User: The target is the THUMP domain of uncharacterized protein MJ0421 from Methanocaldococcus jannaschii.

Target sequence: EDIEDKILQIPEVERVLKVYFETETDFDKIVNLAEKIKDYIKEDETFAVETKKRGKHDFSSTDINIVLGAKIKDLTNASVDLNNPDKVVHVEVFKNKTYVSITP

Starting nanobody, numbered sequentially along the chain: QVQLQESGGGLVQPGGSLRLSCAASGFTFSDSAMYWVRQAPEKGLEWVSTILWSPGYKYYKDSVKGRFTVSRDNAKNTLYLQMNSLKPEDAAQYYCAKADEGAQQPYIDTGLGIYRGQGTQVTVSS

The predicted pose of the binder on its target:
């Protein structure tokens, strides 16, 4: 809710990403971010979800990619392109906090 | 060797109910998220439901929420989908599925990196 435009440098991440959203690490809270993410992905664009997860959780990064990706597709009618997407939704799970960035 | 076998499909009238089952073997079922996906004629694979290995975490495609219930019995290595208030648009071949842990970026629409069984047909007609 208090998410603002800022640049996040996370030591375990290979790149500097602009954080769009953050939430507690909870599968339901993470996949429901699709309701906010939808505003950044147009129907005529393609997207992919890329999740990196650190810590022990009762879900995998693959589970996030599948469910969040399916929810985004349902909300936007955008197409998934795993090779050359127009937009990438980056999900960074670090123990009890999760950060979402969208590029470009 | 991952093996998934769906059953319980059939013909029902709109508003009817069906219960699908999926027998699983070849992996540690109790440690795996499980998925229901479906494919209607001339359509791609569509995600329907997910259950994490904790039975309290269940997720549904919006169009089936409130009508479908996913569940699992880890002692029997069996996944279930209770489908109520069926609509013509629910007609499809239904598959249970599991992500391949070694796959790069699995996704339901493409079917890449997803194990699934042969499917079971659900037909809804008046």
């Amino acid at each position: 809710e208090d998410i603002e435009d800022k640049i996040l440098q996370i030591p375990e991440v290979e790149r500097v990403l602009k954080v769009y959203f953050e939430t507690e690490t909870d599968f339901d809270k993470i996949v429901n971010l699709a309701e906010k993410i939808k505003d950044y992905i147009k129907e005529d664009e393609t997207f992919a979800v890329e999740t990196k997860k650190r810590g022990k959780h009762d879900f995998s990064s693959t589970d996030i990619n599948i469910v969040l990706g399916a929810k985004i597709k349902d909300l936007t009618n955008a197409s998934v392109d795993l090779n050359n997407p127009d937009k990438v939704v980056h999900v960074e799970v670090f123990k009890n906090k999760t950060y979402v960035s969208i590029t470009p | 060797q991952v093996q998934l076998q769906e059953s319980g499909g059939g013909l029902v009238q709109p508003g009817g109910s069906l219960r699908l089952s999926c027998a699983a073997s070849g992996f540690t079922f109790s440690d795996s998220a499980m998925y229901w996906v479906r494919q209607a004629p001339e359509k791609g694979l569509e995600w329907v439901s997910t259950i994490l290995w904790s039975p309290g975490y269940k997720y549904y495609k919006d169009s089936v929420k409130g009508r479908f219930t996913v569940s699992r019995d880890n002692a029997k290595n069996t996944l279930y989908l209770q489908m109520n208030s069926l609509k013509p648009e629910d007609a499809a071949q239904y598959y249970c599925a599991k992500a391949d842990e070694g796959a790069q970026q699995p996704y339901i629409d493409t079917g890449l990196g997803i194990y699934r069984g042969q499917g079971t047909q659900v037909t809804v007609s008046s």

All structures and binding changes here are computed predictions, not measurements. Would W53K help or hurt the interaction with the target?

Reply: It is predicted to help, so this design becomes the reference. In the binder's CDR2, Trp53 lies against target Asp58 and Phe59, while Lys53 keeps only the Asp58 contact. A positive side chain probably suits that acidic neighbour better than a bulky ring, although no salt bridge appears in this design.

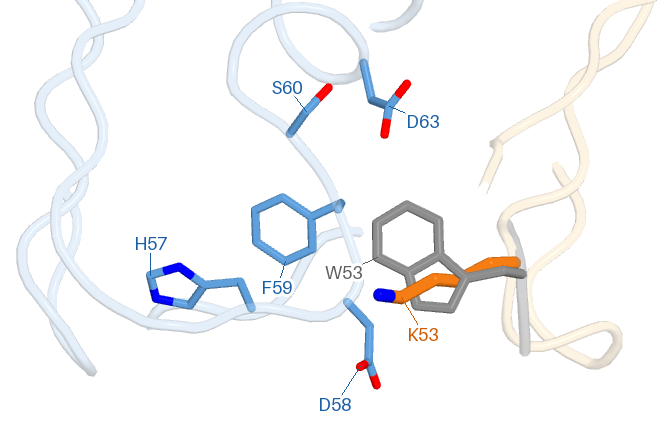
W53K near target Asp58 and Phe59, with the old side chain in gray, the new one in orange and target residues in blue. Throughout, dashed lines are the polar contacts of just the one model drawn; a bond that most other predictions lack is treated as absent in the text.

User: Does Y35A+Y59N cost us anything in binding to the target?

Reply: No, predicted binding holds, and the reference stays. Binder Tyr35, in CDR1, gives up its hydrogen bond to target Asp63 and its contact with Ile66. In CDR2, Asn59 touches target Val67 instead of Phe27, Asp28 and Val31. The binder shifts and its Tyr57 takes over at target Phe27 and Asp28, which may compensate.

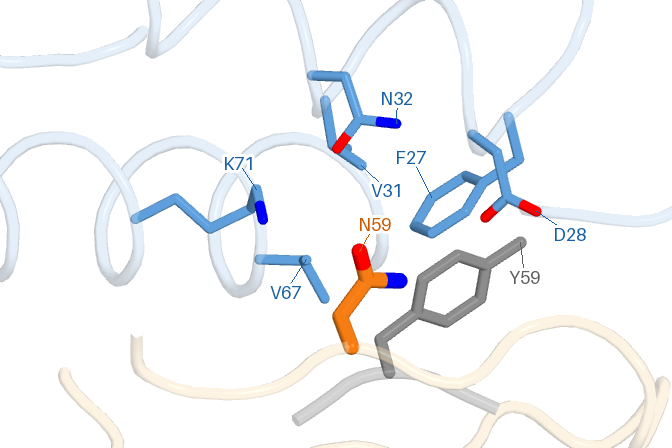
Y59N with target Phe27, Asp28, Val31 and Val67.

User: If the K53N+D109Y variant were made, would it lose grip on the target?

Reply: Yes, its grip is expected to loosen, so it is set aside. Binder Asn53 lets go of target Asp58. In CDR3, Tyr109 rests against target Ala70 and Lys73 but lacks the aspartate's salt bridge to that lysine. The binder also repositions, and the blame cannot be assigned to either mutation alone.

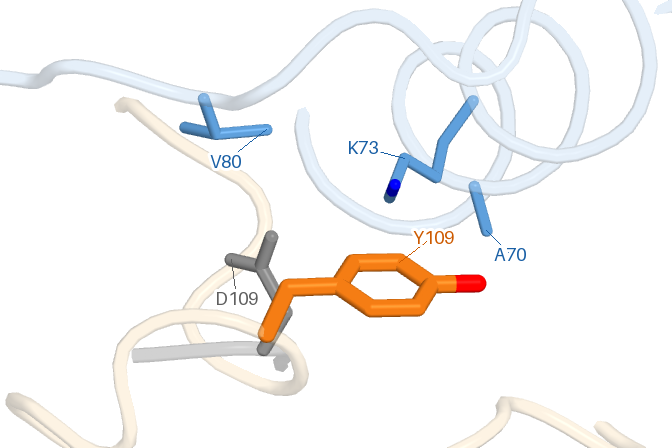
D109Y beside target Ala70, Lys73 and Val80.

User: Characterise the effect of T50E+Y107M on binding to the target.

Reply: Strongly unfavourable: predicted binding suffers badly, and the reference stands. Beforehand, CDR2 Thr50 touches target Val67, while CDR3 Tyr107 meets target Gly69 and Val80 and hydrogen-bonds to the Gly69 backbone. The mutant cannot be placed reliably, so its contacts are unknown. A charge beside hydrophobic Val67 could be costly, but neither mutation is tested alone.

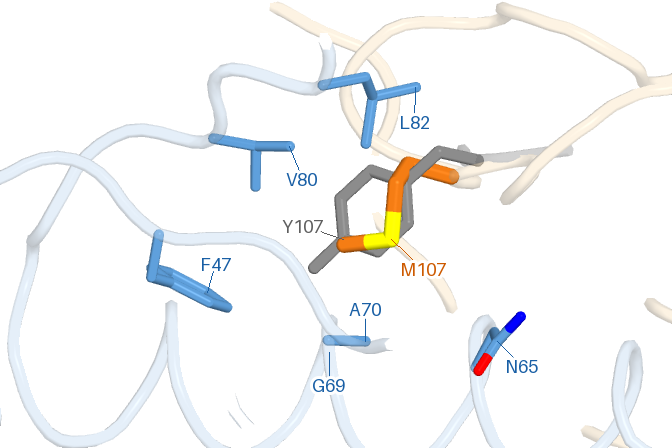
Y107M with target Gly69, Val80 and Leu82.

User: Tell me what Q104A does to affinity for the target.

Reply: It leaves predicted affinity about the same and is not kept. Neither glutamine nor alanine at this CDR3 position has a lasting contact with the target, which probably explains the tolerance. Neighbouring binder Gln105 picks up target Leu82 without evident benefit.

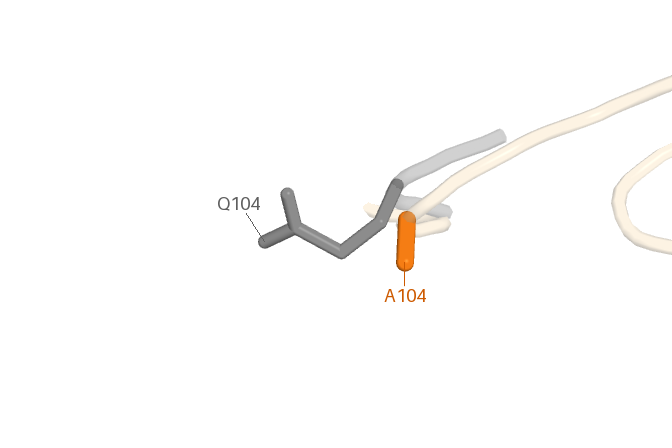
Q104A, with no target residue near enough to draw.

User: Does I108R+D109V improve complementarity at the interface with the target?

Reply: No, modelled binding is essentially unchanged, and so is the reference. In CDR3, Arg108 loses the isoleucine's contact with target Ile66. Binder Val109 takes that contact over, leaving target Val80 and the Lys73 salt bridge behind. New contacts, including binder Thr110 against target Ala70, may offset the losses.

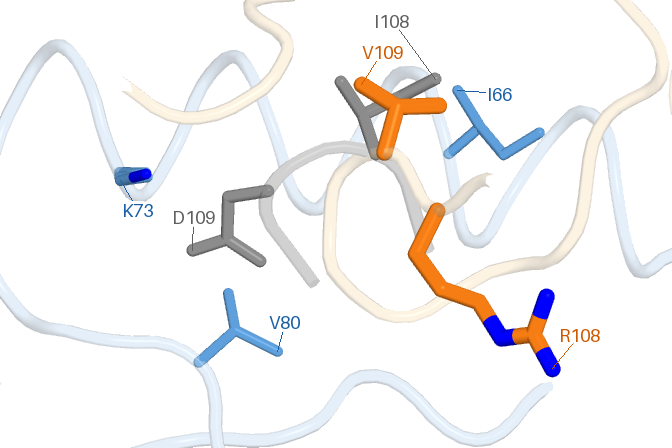
I108R+D109V with target Ile66, Lys73 and Val80.

User: Would Y35H+Y59F help or hurt the interaction?

Reply: Neither, really, according to the prediction, so the pair is not adopted. Binder His35 preserves the hydrogen bond to target Asp63 and the contact with Ile66. Binder Phe59 stays against target Phe27 and Asp28, but loses Val31 and, lacking a hydroxyl, the hydrogen bond to Asp28. Both rings seem to cover much of what the tyrosines do.

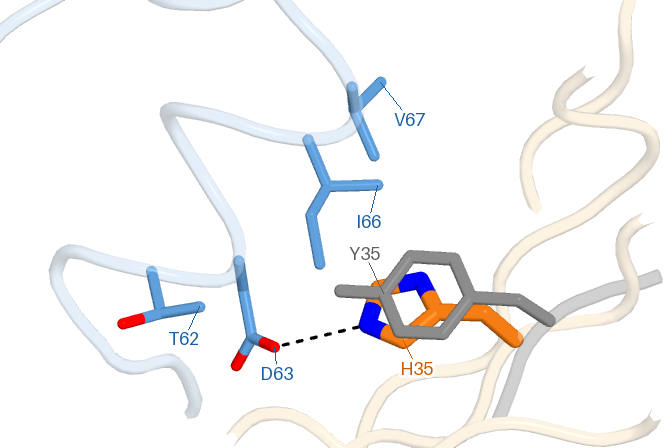
Y35H beside target Asp63 and Ile66.

User: Does K53F cost us anything in binding?

Reply: Yes, a great deal of predicted binding is lost, so the binder keeps Lys53. Phenylalanine only grazes target Asp58. The hydrogen bond from binder Tyr59 to target Asp28 disappears too, as does the salt bridge from binder Asp109 to target Lys73. With tryptophan also trailing lysine, this spot appears to prefer a flexible, positive side chain to an aromatic one.

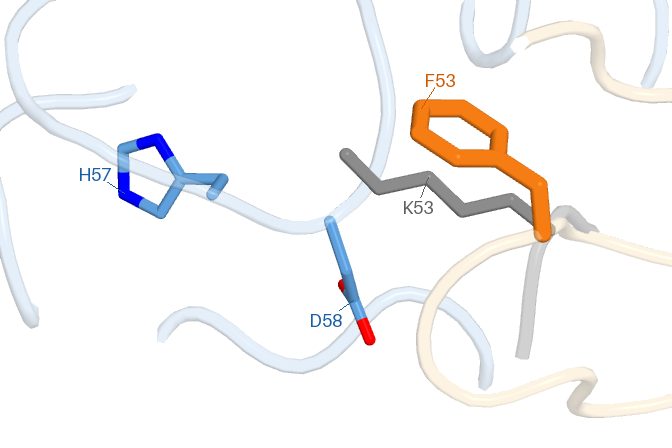
K53F with target His57 and Asp58.

User: If the Y59R variant were made, would it lose grip?

Reply: Yes, its modelled grip loosens sharply, and the binder retains Tyr59. Arginine forms a salt bridge with target Asp28 but abandons the ring's contacts with Phe27 and Val31. The binder moves, and CDR3 contacts with target Thr62 and Val80 are lost. Since asparagine is tolerated here alongside Y35A, the trouble may be accommodating a long, charged side chain more than losing the ring.

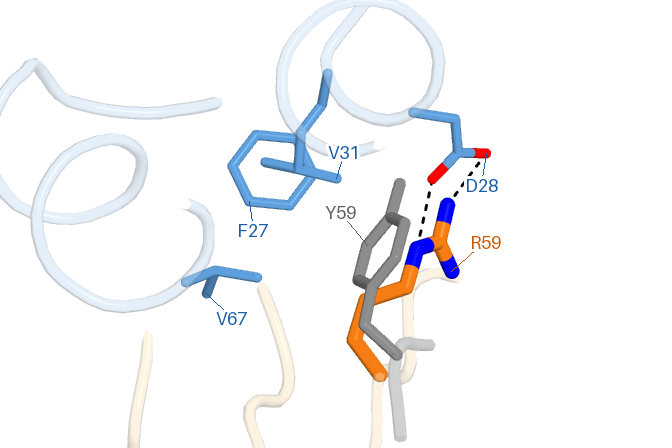
Y59R among target Phe27, Asp28, Val31 and Val67.

User: Characterise the effect of L52M+Y107H on binding.

Reply: Probably unfavourable: computed binding seems to suffer, and the reference remains. In CDR2, Met52 touches target Phe27, Phe59 and Asp63 just as leucine does. Binder His107 leaves target Gly69 and Val80 for a patch including Ala48, Glu50 and Leu82, and hydrogen-bonds to the Val49 backbone. Binder Pro106 meanwhile loses target Thr62, so the new contacts may come at the expense of existing ones.

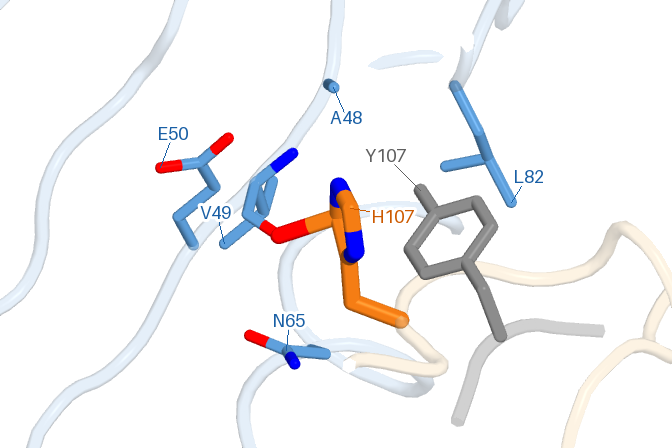
Y107H near target Ala48, Val49, Glu50 and Leu82, with the old binder laid onto the new pose.

User: Tell me what D109I does to affinity.

Reply: It lowers predicted affinity and is dropped. Binder Ile109 still touches target Lys73 and Val80, but cannot form the salt bridge with the lysine. That loss plausibly matters when the new side chain finds no fresh partners.

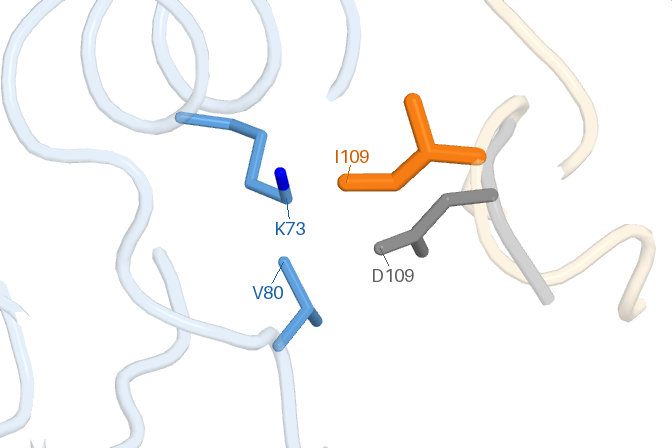
D109I next to target Lys73 and Val80.

User: Does D109M improve complementarity at the interface?

Reply: No, computed binding is about level, so the reference carries on. The salt bridge is again lost, but binder Met109 moves onto target Gly69 and Ala70. Binder Gln105 and Tyr107 also gain hydrogen bonds to the backbones of target Leu82 and Asn65, respectively. These gains may supply the compensation that the isoleucine design lacks.

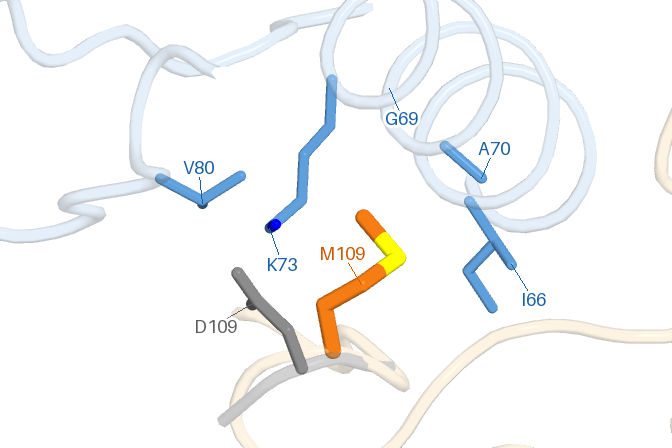
D109M with target Gly69, Ala70, Lys73 and Val80.

User: Would Q104E+Y107N help or hurt?

Reply: It is predicted to help slightly, and this design becomes the reference. Binder Glu104, like the glutamine, has no settled target partner. The smaller Asn107 touches target Leu82, giving up Val80 and the Gly69 backbone hydrogen bond. In the framework, the backbone of binder Tyr60 gains a hydrogen bond to target Lys71. These exchanges do not clearly explain the gain or show which mutation provides it.

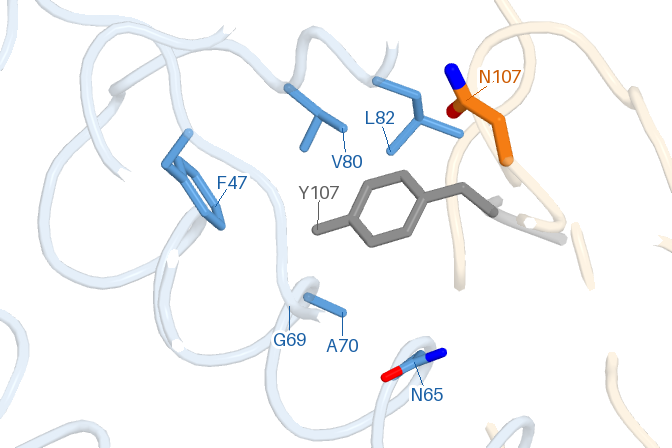
Y107N near target Gly69, Val80 and Leu82.

User: Does A99V cost us anything in binding?

Reply: No, it gains predicted binding and joins the reference. In CDR3, Ala99 only brushes target Thr62 and Ile66, whereas valine sits properly against Thr62. Its extra methyl groups probably fill a small gap beside the target helix. Binder Gln105 also gains a hydrogen bond to the backbone of target Leu82.

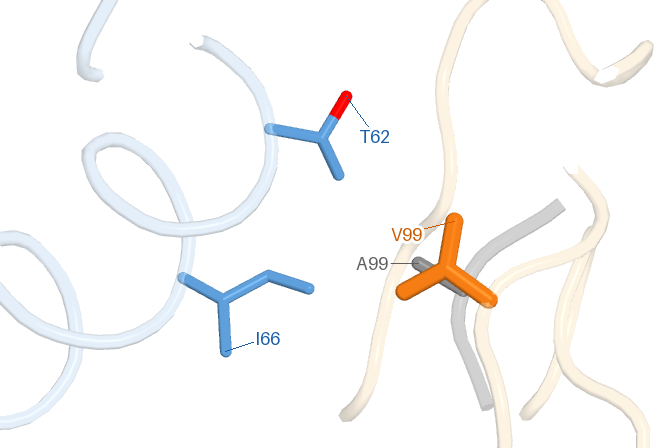
A99V beside target Thr62 and Ile66.

User: If the G56S+D109Y variant were made, would it lose grip?

Reply: No, its grip is expected to tighten slightly, making it the new reference. Binder position 56, in CDR2, has no persistent target contact before or after. Binder Tyr109 trades the salt bridge for packing against target Lys73 and Val80, where a ring could suit the lysine's carbon chain and the valine. D109Y fares worse alongside K53N, so context seems to matter, and the credit here belongs to the pair.

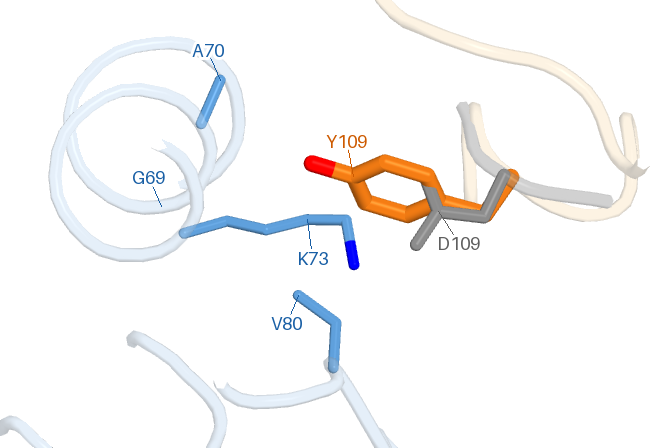
D109Y with target Gly69, Ala70, Lys73 and Val80.

User: Characterise the effect of K58R+Q105L on binding.

Reply: Neutral: modelled binding is practically unaltered, and neither mutation is retained. Binder position 58, in CDR2, does not engage the target with either side chain. In CDR3, Leu105 loses glutamine's hydrogen bond to the target Leu82 backbone and only skims Leu82 and Asn83. Framework Trp47 regains target Val67, perhaps balancing that loss.

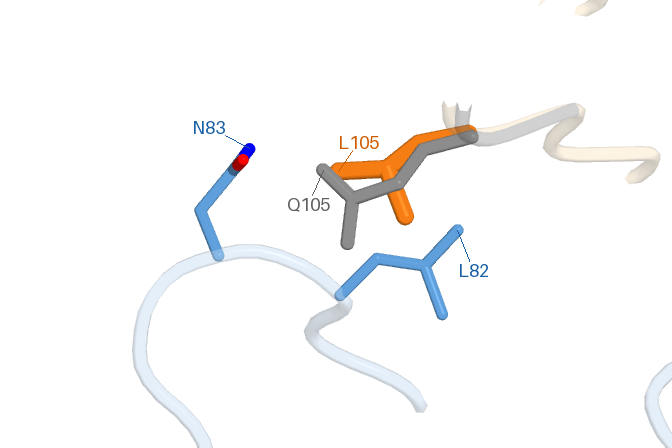
Q105L near target Leu82 and Asn83.

User: Tell me what P106V+I114V does to affinity.

Reply: It leaves expected affinity roughly where it is, so the reference holds. In CDR3, Val106 meets target Thr62 as proline does, suggesting that either compact nonpolar residue serves. Binder position 114 has no stable target contact either way. A salt bridge appears between binder Lys53 and target Asp58, without a net gain.

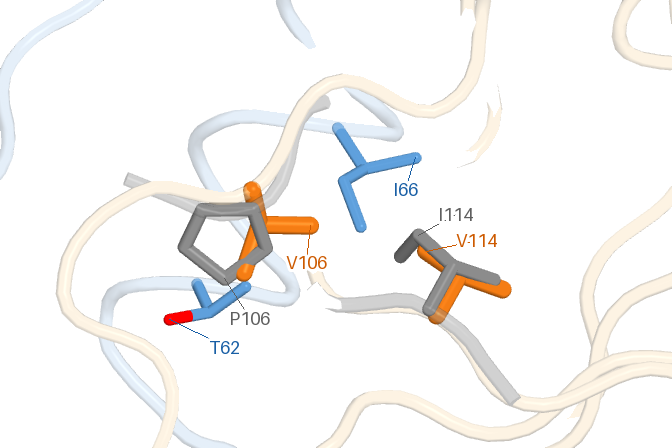
P106V+I114V with target Thr62 and Ile66.

User: Does Q105G+P106V improve complementarity at the interface?

Reply: No, predicted binding is much the same, and the pair is not carried forward. Binder Val106 again keeps the contact with target Thr62. Binder Gly105 loses both the packing and the hydrogen bond at target Leu82, which suggests that the glutamine is dispensable.

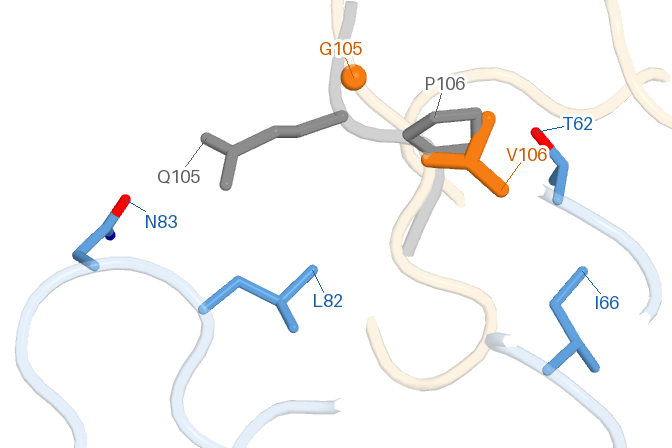
Q105G+P106V with target Thr62, Ile66, Leu82 and Asn83.

User: Which design ranks highest overall?

Reply: The one carrying W53K+G56S+A99V+Q104E+Y107N+D109Y. It is predicted to bind far better than the start, and its interface is modelled with confidence.

Its sequence is: QVQLQESGGGLVQPGGSLRLSCAASGFTFSDSAMYWVRQAPEKGLEWVSTILKSPSYKYYKDSVKGRFTVSRDNAKNTLYLQMNSLKPEDAAQYYCAKVDEGAEQPNIYTGLGIYRGQGTQVTVSS

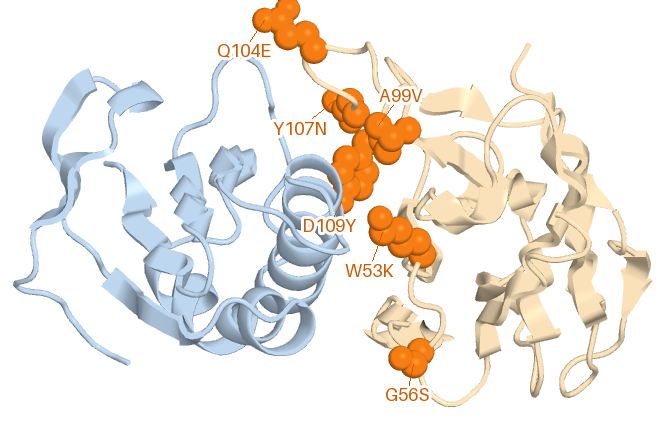
The whole final complex, with the target pale blue, the binder pale orange and side chains that differ from the start as orange spheres.

User: What does this target want from a binder?

Reply: The predictions favor nonpolar and aromatic packing along the target's helices, with polar partners for nearby charges. Binder Leu52, Tyr57 and Tyr59 gather around target Phe27. Binder Thr50 covers target Val67, while binder Tyr35 and Ile108 meet target Ile66, the tyrosine also hydrogen-bonding to target Asp63. The framework takes part too, with Trp47 against target Ala70 and Lys71, and binder Lys61 and Asp62 forming salt bridges to target Asp74 and Lys71, respectively.

The clearest predicted gains, each from a single mutation, are a positive lysine at binder position 53 beside target Asp58 and a small branched valine at binder position 99 against target Thr62. Binder Asn107 and Tyr109 reach the target loop bearing Val80 and Leu82, but their support comes only from slight gains in paired mutations. Binder positions 104 to 106 tolerate the substitutions tried.

The predictions argue against phenylalanine or tryptophan at binder position 53, arginine at 59 despite its salt bridge, and isoleucine at 109. They also disfavor the pairs T50E+Y107M, K53N+D109Y and, less certainly, L52M+Y107H. Overall, they favor matching a target charge where the surrounding packing can be preserved.